Student: The target is single-stranded DNA-binding protein from Synechocystis: MNNFVLMATVIREPELRFTKENQTPVCEFLVEFPGIRDDSPKESLKVVGWGNLANTIKETYHPGDRLIIEGRLGMNMVERQEGFKEKRAELTASRISLLDSGNATAPGPLSPPLDEFEPVDANGGTDDIPF

The starting minibinder is: DDDDDDDEKILYIIYRAIYYIIYQLRNNKDLSSDEKYILRRSLRSNFDFLYQFYRKIIAKRFKDDQ

The two are predicted to dock like this:
Amino acid sequence: MNNFVLMATVIREPELRFTKENQTPVCEFLVEFPGIRDDSPKESLKVVGWGNLANTIKETYHPGDRLIIEGRLGMNMVERQEGFKEKRAELTASRISLLDSGNATAPGPLSPPLDEFEPVDANGGTDDIPF
Amino acid sequence: DDDDDDDEKILYIIYRAIYYIIYQLRNNKDLSSDEKYILRRSLRSNFDFLYQFYRKIIAKRFKDDQ
């Protein structure tokens, strides 16, 4: 199965455009992710979404957002306006999830509601979460 | 020649993606339970992808060395 998953940060605003023949939406944006070592430069990667996903990307994601991106990873030839051709890795997204920067706080009490009275486990109650 | 460079770049990107997910799971205290679940599932997918990609490289190199 050729399904790659990347955790990365959006560094450029997504750009939405449409194909000439079929008016299919396509949205492109750039993400970055860190190297293996602290002193390694960050790597950037172009992400492309098609169809309904392209519209969702344009409306939803912005620079600074941390994402989990699932898709197909490959190399593609990219042509600049200057006439340059450059080969870059490209991720064609099939699914994208936004990561929150911290734990979500419930709008009500910090503990679960007690009126349900459904304990998780008497022996390992609150601190017995496997990794 | 260019194909070999492409394969090495793809392999490196997969490796970095796996490493970063593991790093986040081990070190990021702010991850929610749902986020941890997604990241753990993502590791399995990436290991499967890494294995399949590596098999393609090995098969290609045997052919090219002939």

Tutor: All structures here are predictions, and every verdict on binding is computed from them rather than measured.

Student: In the binder's first helix, Ile10 rests against target Leu73, Gly74 and Met75. What does Ile10Pro do?

Tutor: The modelled interface deteriorates sharply, leaving no reliable placement. Proline probably disrupts the helix while removing a good hydrophobic contact.

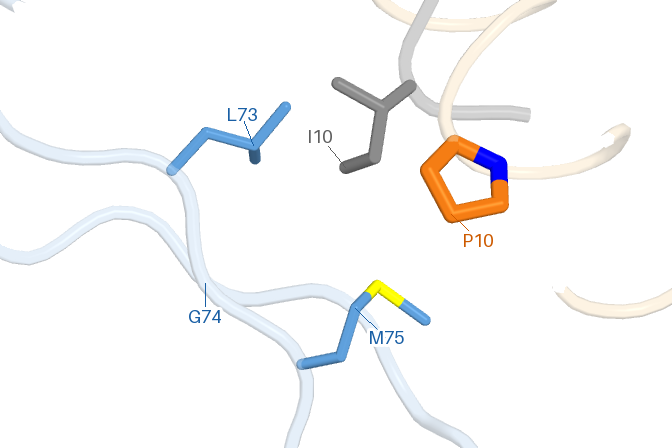
Ile10Pro beside Leu73, Gly74 and Met75, with the old side chain gray, the new orange and target residues blue. Dashes in these pictures mark polar contacts in a single prediction; some don't hold up in repeat predictions, and the text doesn't count them.

Student: And Asp6Leu/Tyr20Phe? Binder Asp6 touches target Met75 and salt-bridges to Lys87; Tyr20 meets target Met7 and Pro34.

Tutor: The modelled interaction gets much weaker, with no dependable arrangement. Losing the charge, the hydroxyl or both could be responsible.

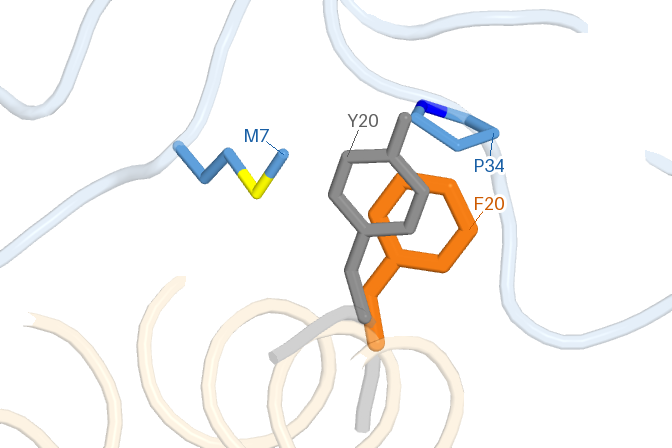
Tyr20Phe near target Met7 and Pro34, overlaid on the earlier pose.

Student: What about Ile13Lys/Gln24Arg/Leu31Lys/Arg40Met? Ile13 contacts target Phe4 and Leu73, Gln24 contacts target Met7, and the others make no lasting contact.

Tutor: The modelled interface deteriorates greatly, and the binder's position becomes uncertain. Lysine in a hydrophobic patch is one suspect among four replacements.

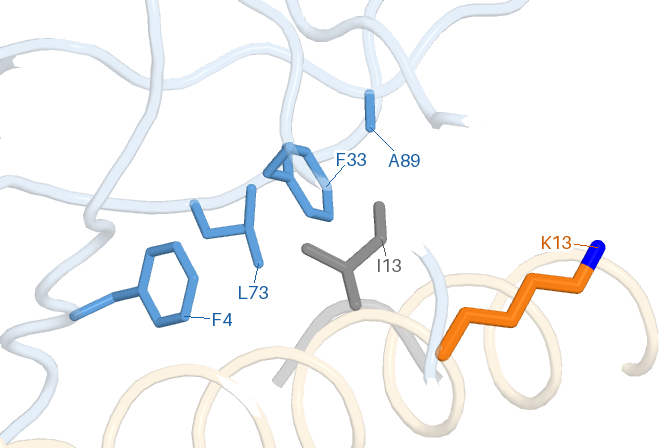
Ile13Lys near target Phe4 and Leu73, overlaid on the earlier pose.

Student: Binder Tyr19 lies against target Ile36 and hydrogen-bonds to its backbone. How does Tyr19Trp fare?

Tutor: About equally in the model, so the starting sequence remains the working design. The binder shifts, and tryptophan covers target Gly35 and Ile36, perhaps offsetting the lost bond.

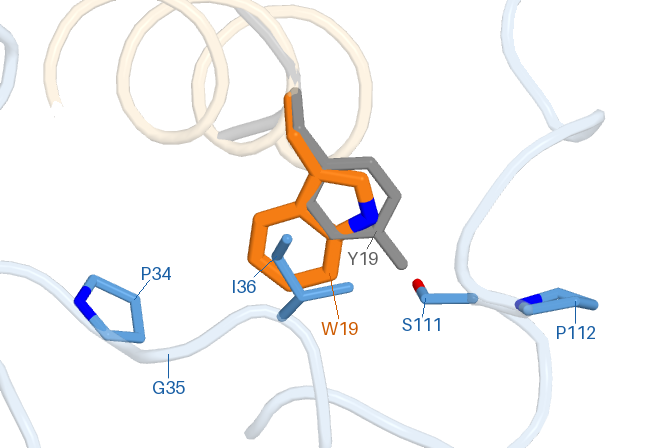
Tyr19Trp near target Gly35 and Ile36, with the old binder overlaid on the new pose.

Student: Next is Arg16His/Leu25Ser. Arg16 touches target Phe33 and Ile36, bonds to the backbone of Phe33 and Pro34, and salt-bridges to Glu43. Leu25 has no regular partner.

Tutor: The modelled interaction gets weaker. Histidine trades those polar links for a bond to target Ile36's backbone. That may cost something, or serine may destabilize the helix.

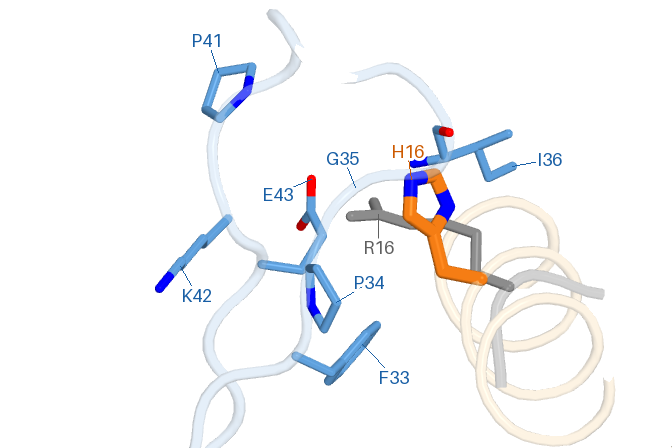
Arg16His among target Phe33, Ile36 and Glu43.

Student: And Gln24Glu/Ser42Ala? Gln24 touches target Met7, while Ser42, in the second helix, touches target Val5.

Tutor: The modelled interface improves, making this the working design. Both contacts persist, and Glu24 adds a salt bridge to target Arg66. Alanine also suits a helix facing valine, so either replacement could contribute.

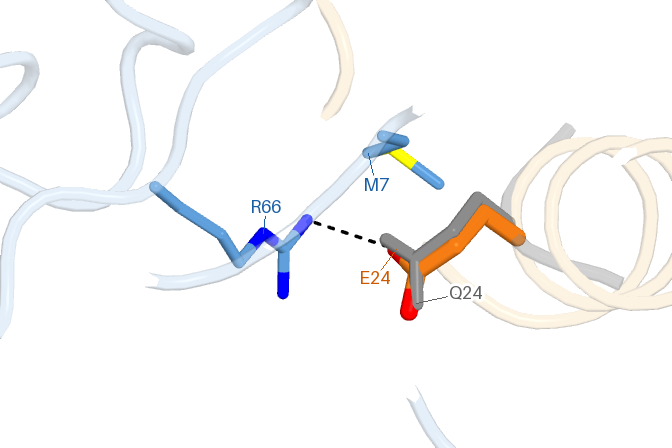
Gln24Glu beside target Met7 and Arg66.

Student: What happens with Ser45Ile/Phe49Ser? Ser45 bonds to target Asn3's backbone; Phe49 sits against target Asn2, Phe4 and Leu73.

Tutor: The modelled interaction holds level, and the working design stays. Ile45 contacts target Asn3 and Val5. Ser49 reaches target Met1 and Asn3's backbone but gives up the aromatic packing, so a gain and a loss may cancel.

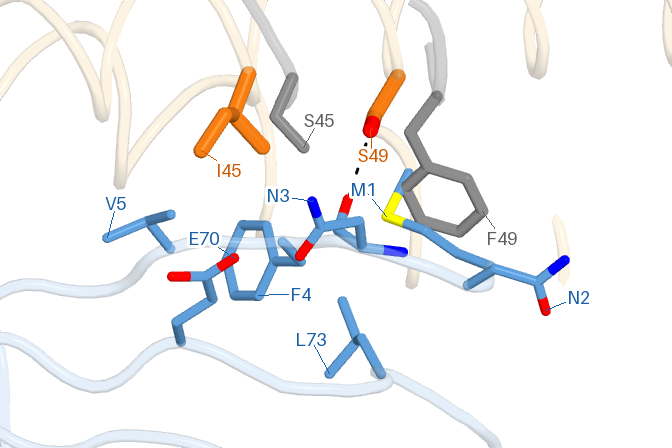
Ser45Ile/Phe49Ser near target Asn3, Phe4, Val5 and Leu73.

Student: Now Lys9Arg/Tyr12Glu/Arg16Ile/Glu35Asn. Lys9 touches target Met75, and Tyr12 grazes target Ile36 and Glu43. Arg16 has its backbone bonds and salt bridge. Glu35 contacts target Leu99 and Asp100, a like charge.

Tutor: The modelled interaction gets stronger, and this variant becomes the working design. Arg9 takes over the bridge to target Glu43, while Ile16 lies against target Phe33, Gly35 and Ile36, so arginine at 16 is dispensable here. Asn35 bonds to target Leu98's backbone and presumably relieves repulsion. Glu12, though, sits unfavorably near target Glu43. No single replacement can take the credit.

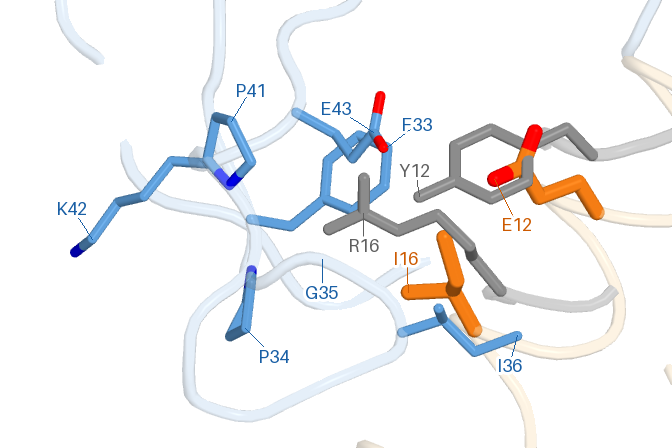
Arg16Ile and Tyr12Glu near target Phe33, Ile36 and Glu43.

Student: And Ile16Pro/Leu31Phe/Tyr37Phe/Leu39Tyr? Ile16 has those contacts, Leu31 now touches target Leu99, Tyr37 has no stable partner, and Leu39 meets target Met7 and Ile68.

Tutor: The modelled interface deteriorates badly. Positions 16 and 39 keep their partners, but the binder moves, and Phe31 and Asn35 lose hold around target Leu99. Proline may distort the helix, or the larger rings may fit poorly.

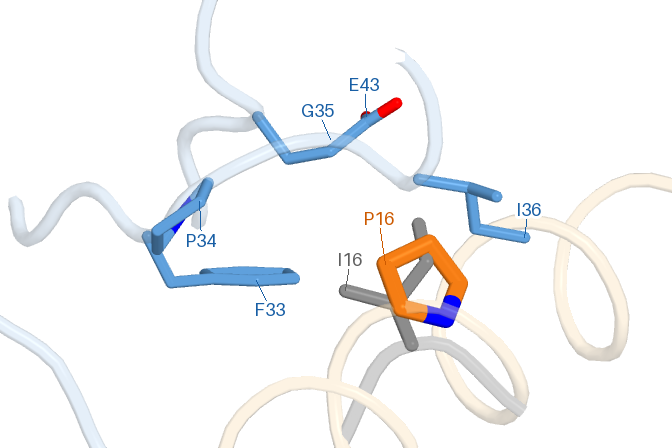
Ile16Pro near target Phe33, Gly35 and Ile36.

Student: How about Asp30Thr/Arg41Tyr? Asp30, in the binder's loop, brushes target Gly102 and Asn103; Arg41 has no consistent contact.

Tutor: The modelled interface is essentially unchanged, so neither is kept. Tyr41 hydrogen-bonds to target Asn3 and Glu70, and the contacts don't explain why that brings no gain.

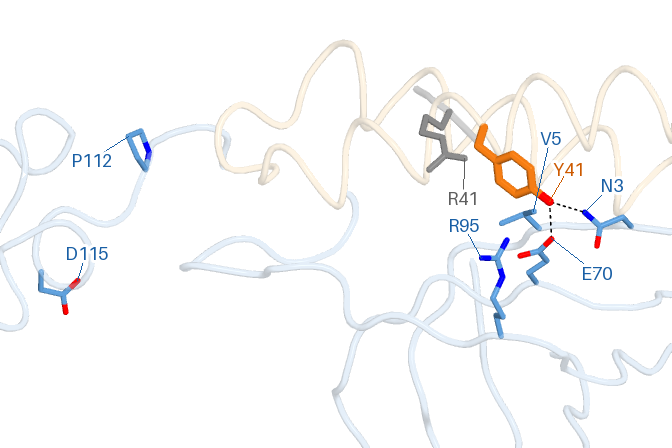
Arg41Tyr near target Asn3 and Glu70.

Student: Then Asn35Phe/Arg41Trp/Asn46Tyr/Lys56Arg? Asn35 holds target Leu98 and Leu99. Asn46 touches target Phe4 and Val5, bonding to Val5's backbone. Arg41 and Lys56 lack steady partners.

Tutor: The modelled interaction gets far weaker, with no trustworthy binding position. Bulky rings replacing two small backbone-bonding residues plausibly spoil the fit.

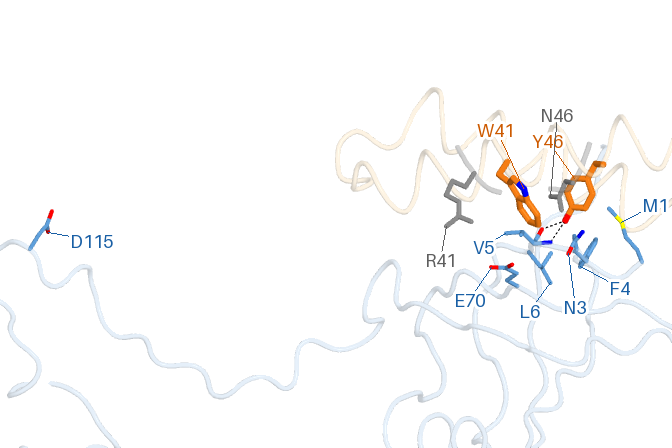
Asn46Tyr and Arg41Trp near target Asn3, Phe4, Val5 and Glu70.

Student: What of Asp2Pro/Asp34Arg/Leu39Ile/Asn46Asp? Asp2 skims target Lys87, and Asp34 has no fixed partner. Leu39 meets target Met7 and Ile68, and Asn46 holds target Phe4 and Val5.

Tutor: The modelled interface deteriorates. The binder shifts: Arg34 reaches target Phe117, Ile39 loses target Met7, and Asp46 bonds to target Asn3's backbone instead. Binder Ile13 and Ile38 also lose hydrophobic contacts, which may explain the decline.

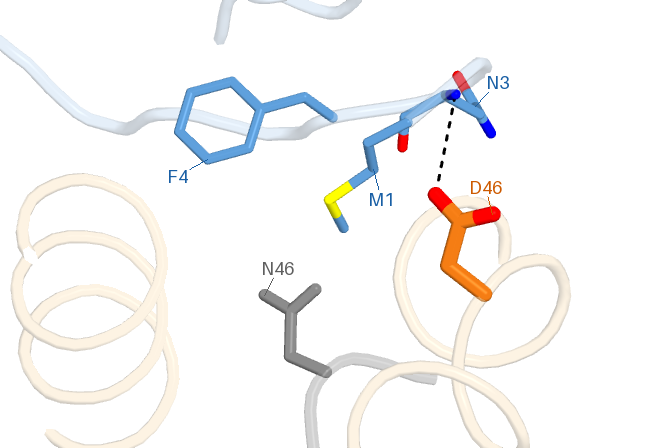
Asn46Asp near target Asn3 and Phe4, with the old binder overlaid on the new pose.

Student: And Glu24Asp/Asp30Asn/Asp34Glu/Asn46Gln? Glu24 touches target Met7 and bridges to Arg66; the other three start as before.

Tutor: Here the modelled interaction gets much weaker. The binder moves, and both Asp24 and Tyr20 lose their links to target Arg66. Gln46 keeps the backbone bond but stops nestling against target Val5; its extra length may displace the helix.

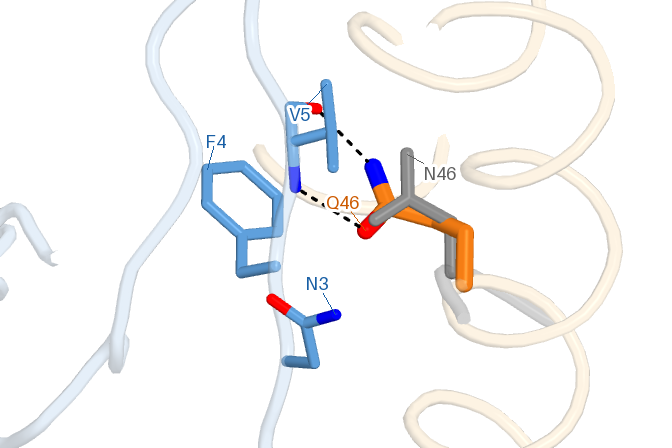
Asn46Gln near target Phe4 and Val5, with the old binder overlaid on the new pose.

Student: What does Asn46Asp do alone, at that site against target Phe4 and Val5?

Tutor: It makes little difference to the modelled interface and isn't kept. Despite a shift, the similarly sized aspartate retains those contacts and the backbone bond. The earlier decline with Asp46 therefore probably involved its companion replacements.

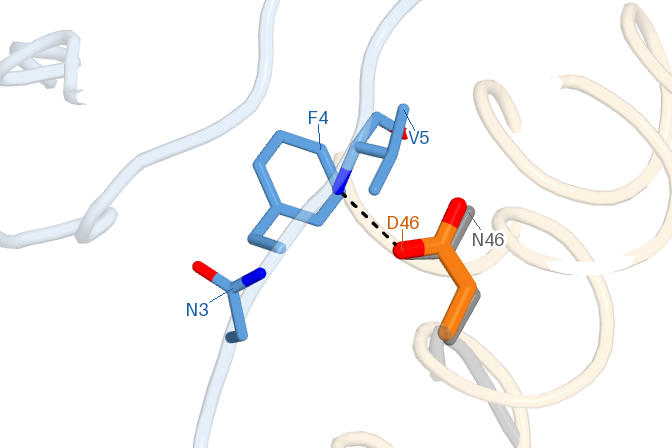
Asn46Asp beside target Phe4 and Val5, with the old binder overlaid on the new pose.

Student: And Ser45Ile alone? Ser45 now only grazes target Asn3 and Val5.

Tutor: The modelled interface improves, and the working design takes this replacement. Isoleucine fits against target Asn3, Phe4 and Val5, probably filling space serine left open, and binder Arg41 gains a salt bridge to target Glu70. Phe49Ser may have masked this benefit earlier, though the background differed.

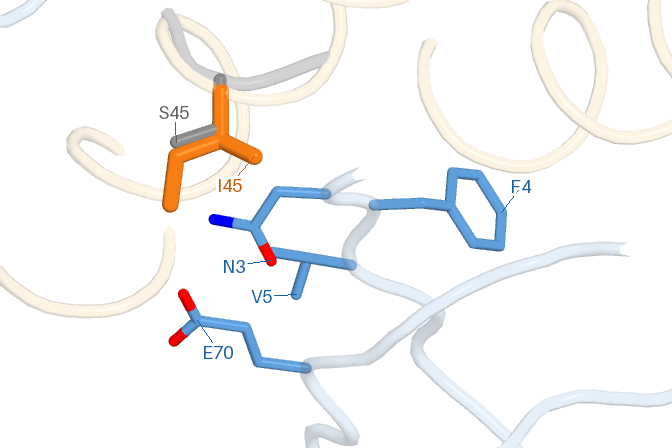
Ser45Ile beside target Asn3, Phe4 and Val5, with the old binder overlaid on the new pose.

Student: What about Glu24Asp alone, where Glu24 contacts target Met7 and Arg66?

Tutor: The modelled interaction stays comparable, so Glu24 remains. Aspartate keeps both the contact and the salt bridge, although binder Tyr20 loses those same partners. Either acid seems to serve.

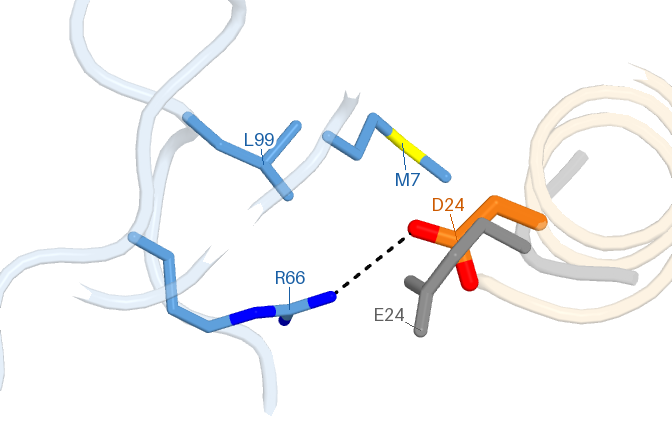
Glu24Asp beside target Met7 and Arg66.

Student: Which design comes out best?

Tutor: The one carrying Lys9Arg/Tyr12Glu/Arg16Ile/Gln24Glu/Glu35Asn/Ser42Ala/Ser45Ile. Its modelled interface is confidently predicted and far better than the starting one: DDDDDDDERILEIIYIAIYYIIYELRNNKDLSSDNKYILRRALRINFDFLYQFYRKIIAKRFKDDQ

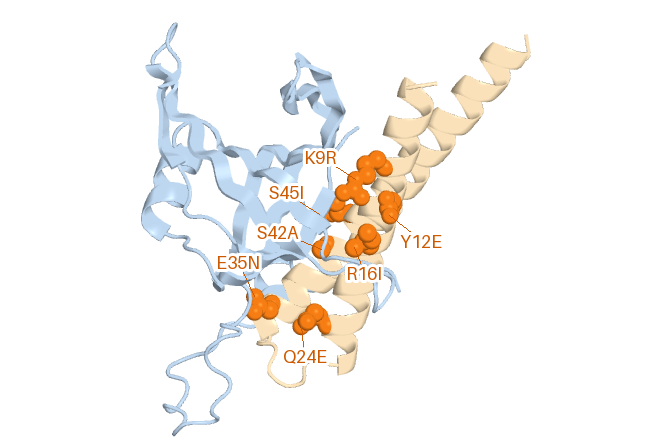
The final complex, target pale blue and binder pale orange, with changed side chains as orange spheres.

Student: So what does this target want from a binder?

Tutor: The predictions favor hydrophobic cover for its strands. Binder Ile10, Ile13, Ile14, Ala17 and Phe49 cover the patch formed by target Phe4, Leu73 and Met75. Ala42 and Ile45 meet target Val5, while Ile38 and Leu39 meet target Ile68. Nearby, Ile16 and Tyr20 lie against target Phe33.

Around that core, they favor complementary charges: binder Asp6 with target Lys87, Arg9 with Glu43, an acid at 24 with Arg66, and Arg41 with Glu70. Small backbone-bonding side chains suit binder position 35, ideally neutral, and position 46, where asparagine or aspartate works.

They disfavor proline within the first helix's binding face. Positive charge at binder position 13 and larger side chains at 35 or 46 also look risky, though those appear only alongside other replacements.